The binder covers the edge of a β-sheet on its target, a cytosolic protein from Pedobacter, together with neighbouring loops rich in lysine and a small patch of helix.

Target sequence: MGEYQADQFMASKGYTKLNHNGELIDPLTKAKGKGIDGIWHDPGPPPKYIISETKYGSSKLGKEQLTGDWINKNLDSAISDEKHLDAIQKALDKGTLEKQLLRVDDKGKVITEIITKK

Starting minibinder, 66 residues: DLFIVYAFVRELGRRYRRDVSISDGVFTIRLQVPDKDFDRVMDDLNPIRREFKDIPLELRIEILLI

Predicted complex (target, then binder):
């Protein structure tokens, strides 16, 4: 439920979805993704890639979510386009991959939360 | 009510370096938070999140863990 609102929110920003063959979440889909909730391309300028996880209400990130190890583990199965995959892996290695928590409230409003370590 | 949000942000600013901006319909709160305080700060942000349910602005929260 919250992932649908998060997908609509990201699409409204002009970002292109790269996972699930670019299809926005459909509650009727039989694909049961357990990996990355969202992978997005912002055409820019400057162009960038965004990895997103969706949480409803006050839920917290799992300890391993949005870590580099978790992203590497789940990325290959999420994207078939090798050019995008390579660019995302380079961004992750350089620390330039944007990682977003998309918090959805009970009215469907999305709050963007960015957590960065130095 | 944005007045209430600014009051909450000011209270956080007593403990953490913070910055607030509004641009293109997006209200952005930036915080520098020691790693040990992360869970507490995420909880302390809940009143702001609740207040924003009825504010016609997008909320963006950026936390730099230091």
């Amino acid at each position: 439920m919250g992932e649908y609102q998060a997908d609509q929110f990201m699409a409204s920003k002009g970002y292109t979805k790269l996972n699930h063959n670019g299809e926005l979440i459909d509650p009727l889909t039989k694909a049961k993704g357990k990996g990355i909730d969202g992978i997005w391309h912002d055409p820019g300028p400057p162009p960038k890639y965004i990895i997103s996880e969706t949480k409803y209400g006050s839920s917290k990130l799992g300890k391993e979510q949005l870590t580099g190890d978790w992203i590497n583990k789940n990325l290959d199965s999420a994207i078939s386009d090798e050019k995008h995959l390579d660019a995302i892996q380079k961004a992750l290695d350089k620390g330039t991959l944007e990682k977003q928590l998309l918090r959805v409230d009970d009215k469907g409003k999305v709050i963007t939360e960015i957590i960065t370590k130095k | 009510d944005l007045f209430i949000v600014y009051a909450f942000v000011r209270e956080l600013g007593r403990r953490y370096r913070r910055d607030v901006s509004i641009s293109d319909g997006v209200f952005t709160i930036r915080l520098q938070v020691p790693d040990k305080d992360f869970d507490r700060v995420m909880d302390d942000l809940n009143p702001i999140r609740r207040e924003f349910k009825d504010i016609p602005l997008e909320l963006r929260i950026e936390i730099l863990l230091i």

The binder's third strand pairs with the target's last strand, and its second helix lies alongside. All structures and binding effects here are computed, and none has been measured. Each mutant is built from the current lead, initially the starting design, and compared with it. Residues belong to the binder unless assigned to the target.

## Mutant 1

With asparagine in place of Arg49 and methionine in place of Glu62, computed binding goes down sharply. Arg49, on the second helix, forms a salt bridge with target Glu113 and rests against target Arg103 and Ile111, while Glu62, on the third strand, touches target Ile114. Short, neutral asparagine cannot supply that salt bridge, but the mutant has no reliable binding geometry, so the cause is uncertain.

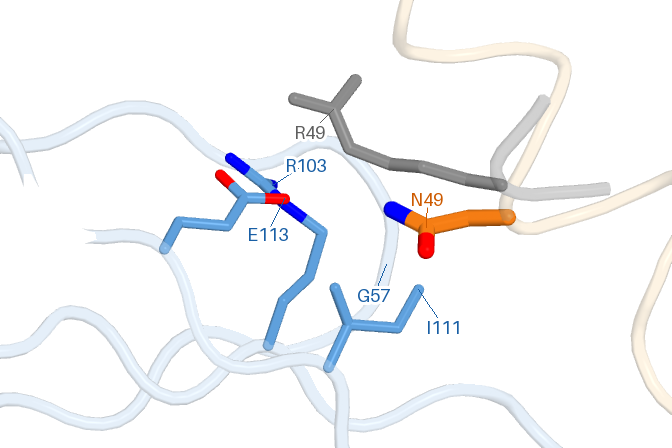
Asparagine (orange) in place of Arg49 (gray), overlaid on the lead's pose, with target Arg103, Ile111 and Glu113 (blue). Dashes in these pictures mark polar contacts in a single prediction; a bond that most other predictions lack is treated as absent in the text.

## Mutant 2

Glycine in place of Asp24 and histidine in place of Leu64 leave predicted binding essentially unchanged. Loop position 24 makes no lasting target contact either way. On the third strand, Leu64 lies against target Thr116 and Lys118, whereas histidine hydrogen-bonds to that threonine. Asp35 also gains a salt bridge with target Lys117, without evident benefit.

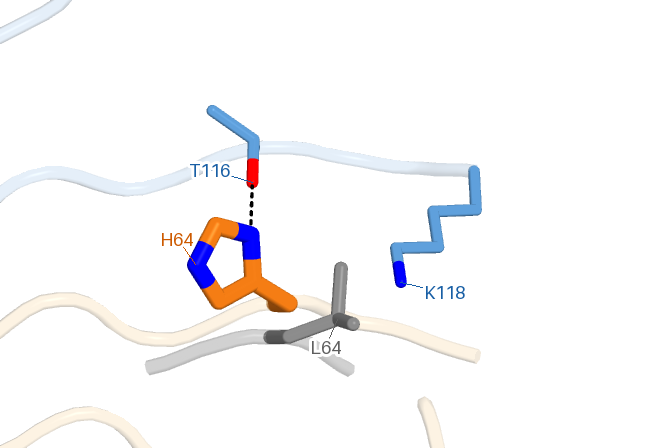
Histidine in place of Leu64, beside target Thr116 and Lys118.

## Mutant 3

Glutamate in place of Asp35, with tyrosine in place of Leu57, scores about level with the lead. Both sit in loops. The longer glutamate turns a glancing contact with target Lys117 into a salt bridge, while Leu65 loses touch with that lysine. Position 57 still bonds to target Lys109 through its backbone, which may explain its tolerance.

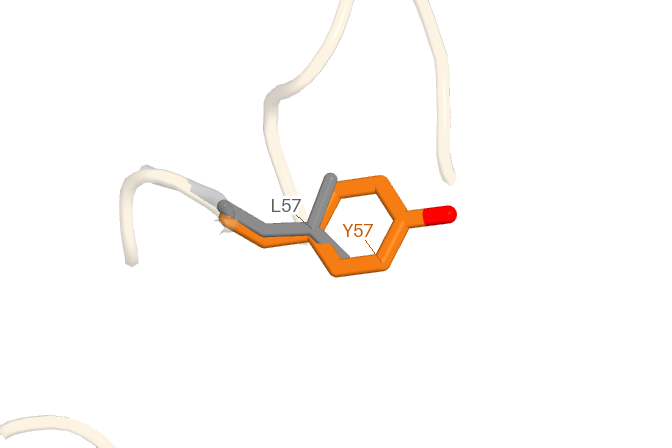
Tyrosine in place of Leu57, with no target residue near enough to show.

## Mutant 4

For aspartate in place of Val26 and tryptophan in place of Leu65, the predicted effect is strongly negative. Second-strand Val26 has only a marginal contact to lose, with target Lys13. Tryptophan still touches target Lys117 but gives up leucine's contact with target Ile115 and backbone bonds to target Thr116 and Lys118. Phe38 also leaves that isoleucine. The bulky ring may pry the third strand's end loose, though aspartate could also disturb the fold.

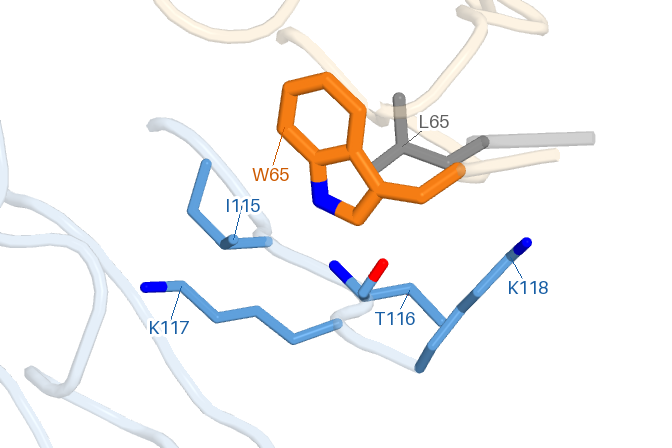
Tryptophan in place of Leu65, near target Ile115 through Lys118.

## Mutant 5

Tryptophan in place of Asp54, with asparagine in place of Ile61, ranks far lower. In the lead, Asp54 on the second helix pairs with target Lys107, and Ile61 makes mid-strand backbone bonds to target Thr112 and Ile114. The mutant cannot be placed with confidence. Losing the charge could matter, as could asparagine's poor fit to β-strands.

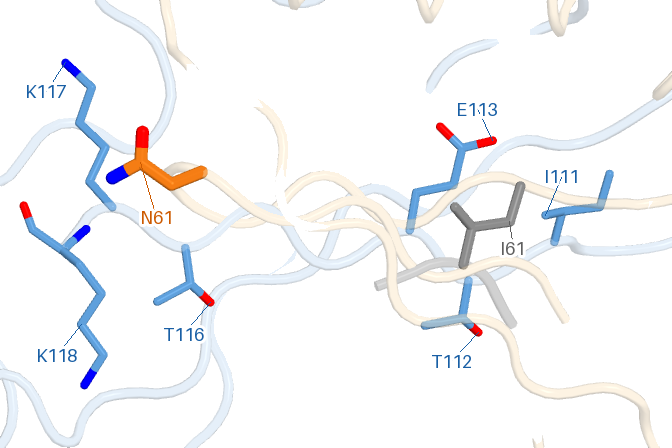
Asparagine in place of Ile61, overlaid on the lead's pose, with target Ile111, Thr112 and Glu113.

## Mutant 6

Computed binding holds steady with glutamine in place of Lys53 and phenylalanine in place of Leu64. On the second helix, glutamine stays against target Asp105 and swaps a salt bridge with target Asp106 for a hydrogen bond. Phenylalanine keeps contact with target Thr116 but loses target Lys118. Retaining the main partners is apparently enough.

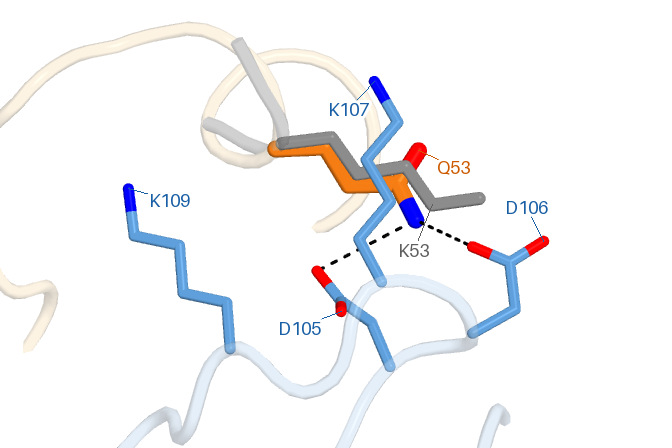
Glutamine in place of Lys53, near target Asp105, Asp106 and Lys107.

## Mutant 7

With glutamine in place of Met42 and phenylalanine in place of Leu65, predicted binding is improved. Met42, on the second helix, only grazes the target, whereas glutamine lies against target Lys60 and hydrogen-bonds to the backbone of target Leu61. Phe38 moves from target Ile115 onto the same loop, at target Leu61, Gly62 and Lys63. Phe65 retains the strand pairing and contact with target Ile115, while Arg60 loses a salt bridge to target Glu98.

An amide suits exposed loop backbone, so engaging this loop plausibly helps, though neither replacement is tested alone. Both are carried forward in the new lead.

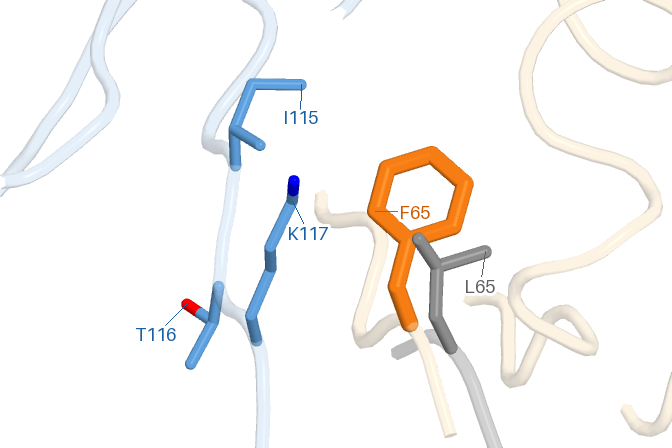
Phenylalanine in place of Leu65, beside target Ile115, Thr116 and Lys117.

## Mutant 8

Tyrosine in place of Asp35, with leucine in place of Phe38, scores below the current lead. Tyrosine settles against target Lys117, but leucine loses the ring's contacts with target Leu61 through Lys63, and Gln42 releases that loop too. Leucine may be too short to reach it from the second helix.

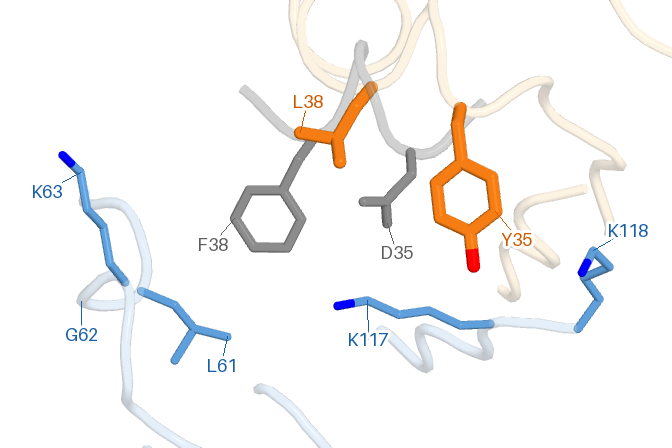
Leucine in place of Phe38 and tyrosine in place of Asp35, with target Leu61, Gly62, Lys63 and Lys117.

## Mutant 9

The predicted effect of tyrosine in place of Arg49 and valine in place of Ile63 is neutral. Tyrosine covers target Arg103 and Ile111 as arginine does and hydrogen-bonds to target Glu113, suggesting that reach and a polar tip can stand in for charge. Valine, β-branched like isoleucine, preserves the backbone bonds to target Ile114 and Thr116.

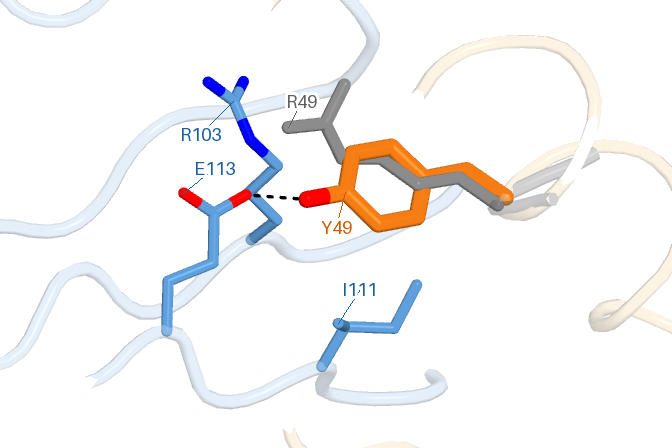
Tyrosine in place of Arg49, with target Arg103, Ile111 and Glu113.

## Mutant 10

With glutamine in place of Lys53 and leucine in place of Arg60, computed binding goes up. Glutamine again hydrogen-bonds to target Asp106. On the third strand, Arg60 touches target Ile114 but sits near the like charge of target Lys48. Leucine removes that charge and contacts both target Thr112 and Ile114.

Less repulsion and better packing are plausible causes, since Gln53 brings no evident gain in mutant 6, but that comparison does not isolate leucine. This mutant becomes the current lead.

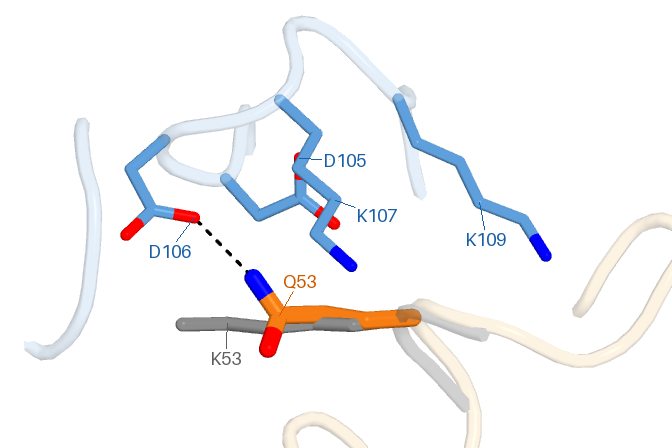
Glutamine in place of Lys53, with target Asp105, Asp106 and Lys109.

## Mutant 11

Isoleucine in place of Glu58 and arginine in place of Phe65 leave predicted binding greatly reduced. These positions lie at opposite ends of the third strand, where Glu58 touches target Phe9 and pairs with target Lys13, and Phe65 rests on target Ile115 and Lys117. Neither new residue holds a contact, and the binder shifts. Removing an acid and adding a base probably both suit these lysine-bearing sites poorly.

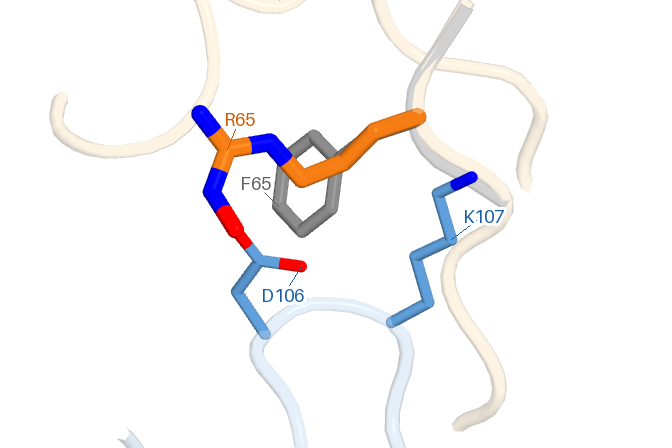
Arginine in place of Phe65, with the old binder overlaid on the new pose, and target Asp106 and Lys107.

## Mutant 12

Arginine in place of Phe52, with valine in place of Ile61, ranks lower. Phe52, on the second helix, bonds through its backbone to target Lys109, whereas arginine leans on that lysine and target Ile111. Ile55 and Leu57 lose their backbone bonds to the same lysine, and Asp54 loses its salt bridge, so the added charge may unsettle this region. Valine keeps the strand pairing but no longer reaches target Ile111.

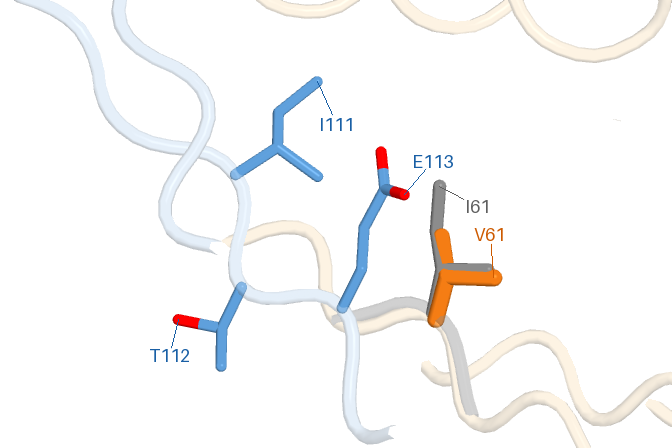
Valine in place of Ile61, beside target Ile111, Thr112 and Glu113.

## Mutant 13

Predicted binding is about the same with leucine in place of Phe27 and methionine in place of Phe52. Second-strand position 27 has no stable target contact before or after. Methionine keeps the backbone bond to target Lys109, which evidently needs no aromatic ring.

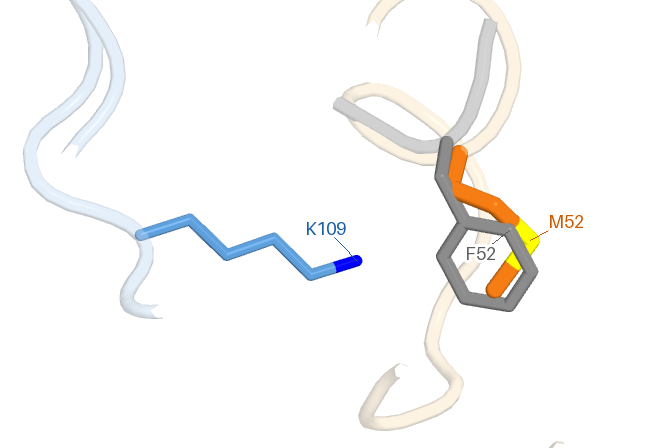
Methionine in place of Phe52, near target Lys109.

## Mutant 14

Proline in place of Glu62, with alanine in place of Leu64, scores far below the current lead. The original side chains touch target Ile114 and Thr116, respectively, and no dependable complex emerges for the mutant. Proline lacks an amide hydrogen and restricts the backbone, so it probably distorts the pairing strand, though alanine may contribute.

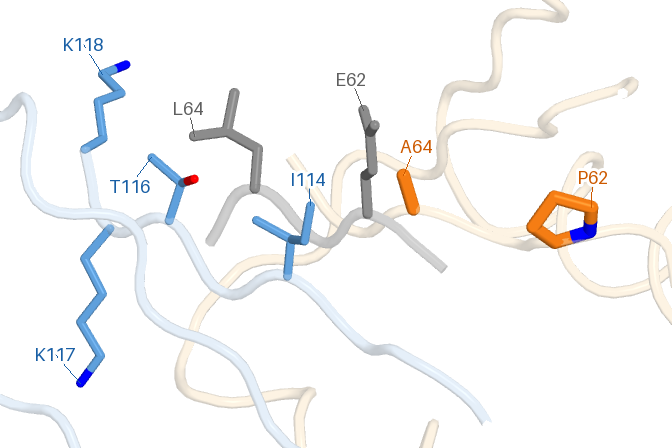
Proline in place of Glu62 and alanine in place of Leu64, overlaid on the lead's pose, with target Ile114 and Thr116.

## Mutant 15

With leucine in place of both Phe52 and Asp54, the predicted effect is negative. Position 52 loses its backbone bond to target Lys109, position 54 its salt bridge to target Lys107, and Gln53 its bond to target Asp106. This charged turn of the target seems to favor polar partners.

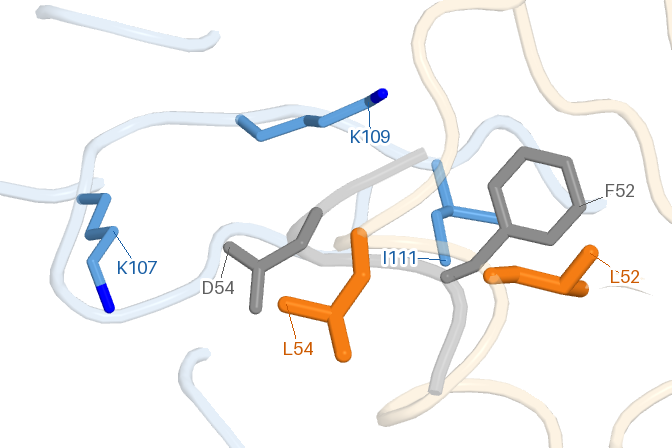
Leucine in place of Phe52 and Asp54, with target Lys107, Lys109 and Ile111.

## Mutant 16

With leucine in place of Phe38 and valine in place of Ile61, computed binding goes down. Of the loop that Phe38 covers, leucine only brushes target Leu61, and valine again loses target Ile111. Both smaller side chains give up packing, as in mutants 8 and 12, but their separate costs remain unknown.

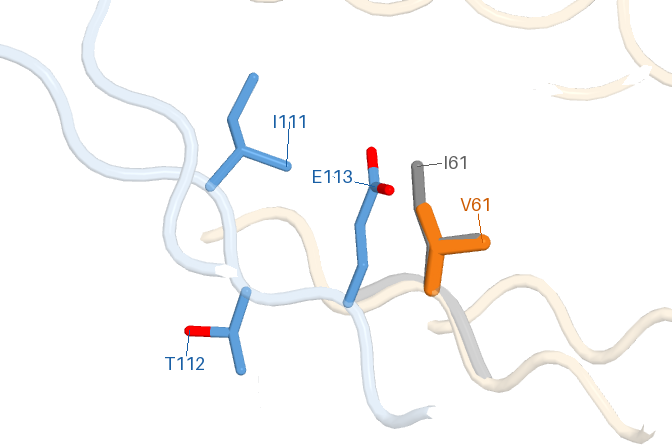
Valine in place of Ile61, with target Ile111 through Glu113.

## Mutant 17

Glutamate in place of Arg49, with aspartate in place of Ile63, ranks much lower. No trustworthy arrangement is found, so any explanation rests on the lead's contacts. Glutamate would face the like charge of target Glu113, and aspartate would put a charged, poor strand former where Ile63 meets target Ile115.

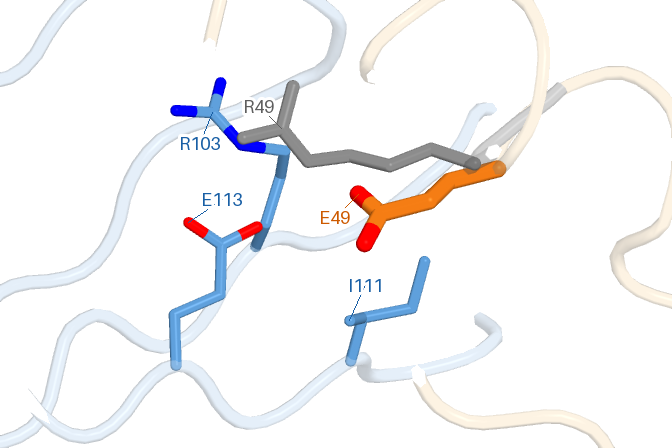
Glutamate in place of Arg49, overlaid on the lead's pose, with target Arg103, Ile111 and Glu113.

## What the target wants

The best design overall is mutant 10, which carries Gln42, Gln53, Leu60 and Phe65. It ranks higher than the start, and its interface is confidently predicted.

Final sequence: DLFIVYAFVRELGRRYRRDVSISDGVFTIRLQVPDKDFDRVQDDLNPIRREFQDIPLELLIEILFI

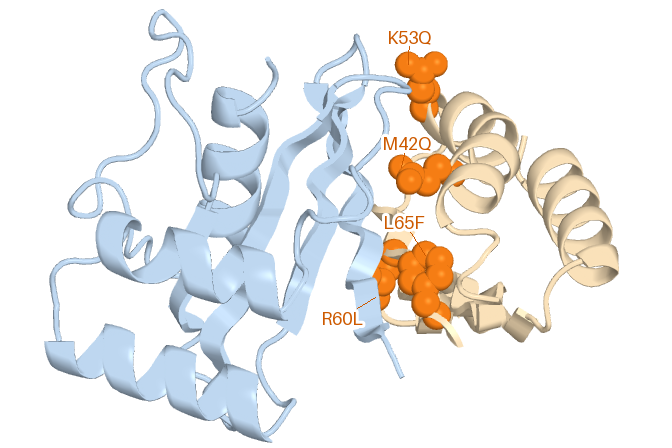
The final complex, with the target pale blue, the binder pale orange and side chains that differ from the start as orange spheres.

Because replacements come in pairs, individual preferences are inferences. The predictions favor a regular binder strand whose positions 59, 61, 63 and 65 bond to the backbone from target Thr112 to Lys118. Hydrophobic side chains suit this stretch: leucine at 59 and 60, isoleucine at 61, isoleucine or valine at 63, and phenylalanine at 65. Position 64 is more permissive.

On the second helix, they favor an aromatic ring at 38, glutamine at 42, arginine or tyrosine at 49, phenylalanine or methionine at 52, and a hydrogen-bond donor at 53. Acids at 43, 54 and strand position 58 meet target lysines, while the backbone at 52, 55 and 57 holds target Lys109.

The predictions argue against proline at 62, short polar residues at 49, 61 or 63, tryptophan or arginine at 65, smaller side chains at 38 and 61, and hydrophobic replacements for the acids at 54 and 58.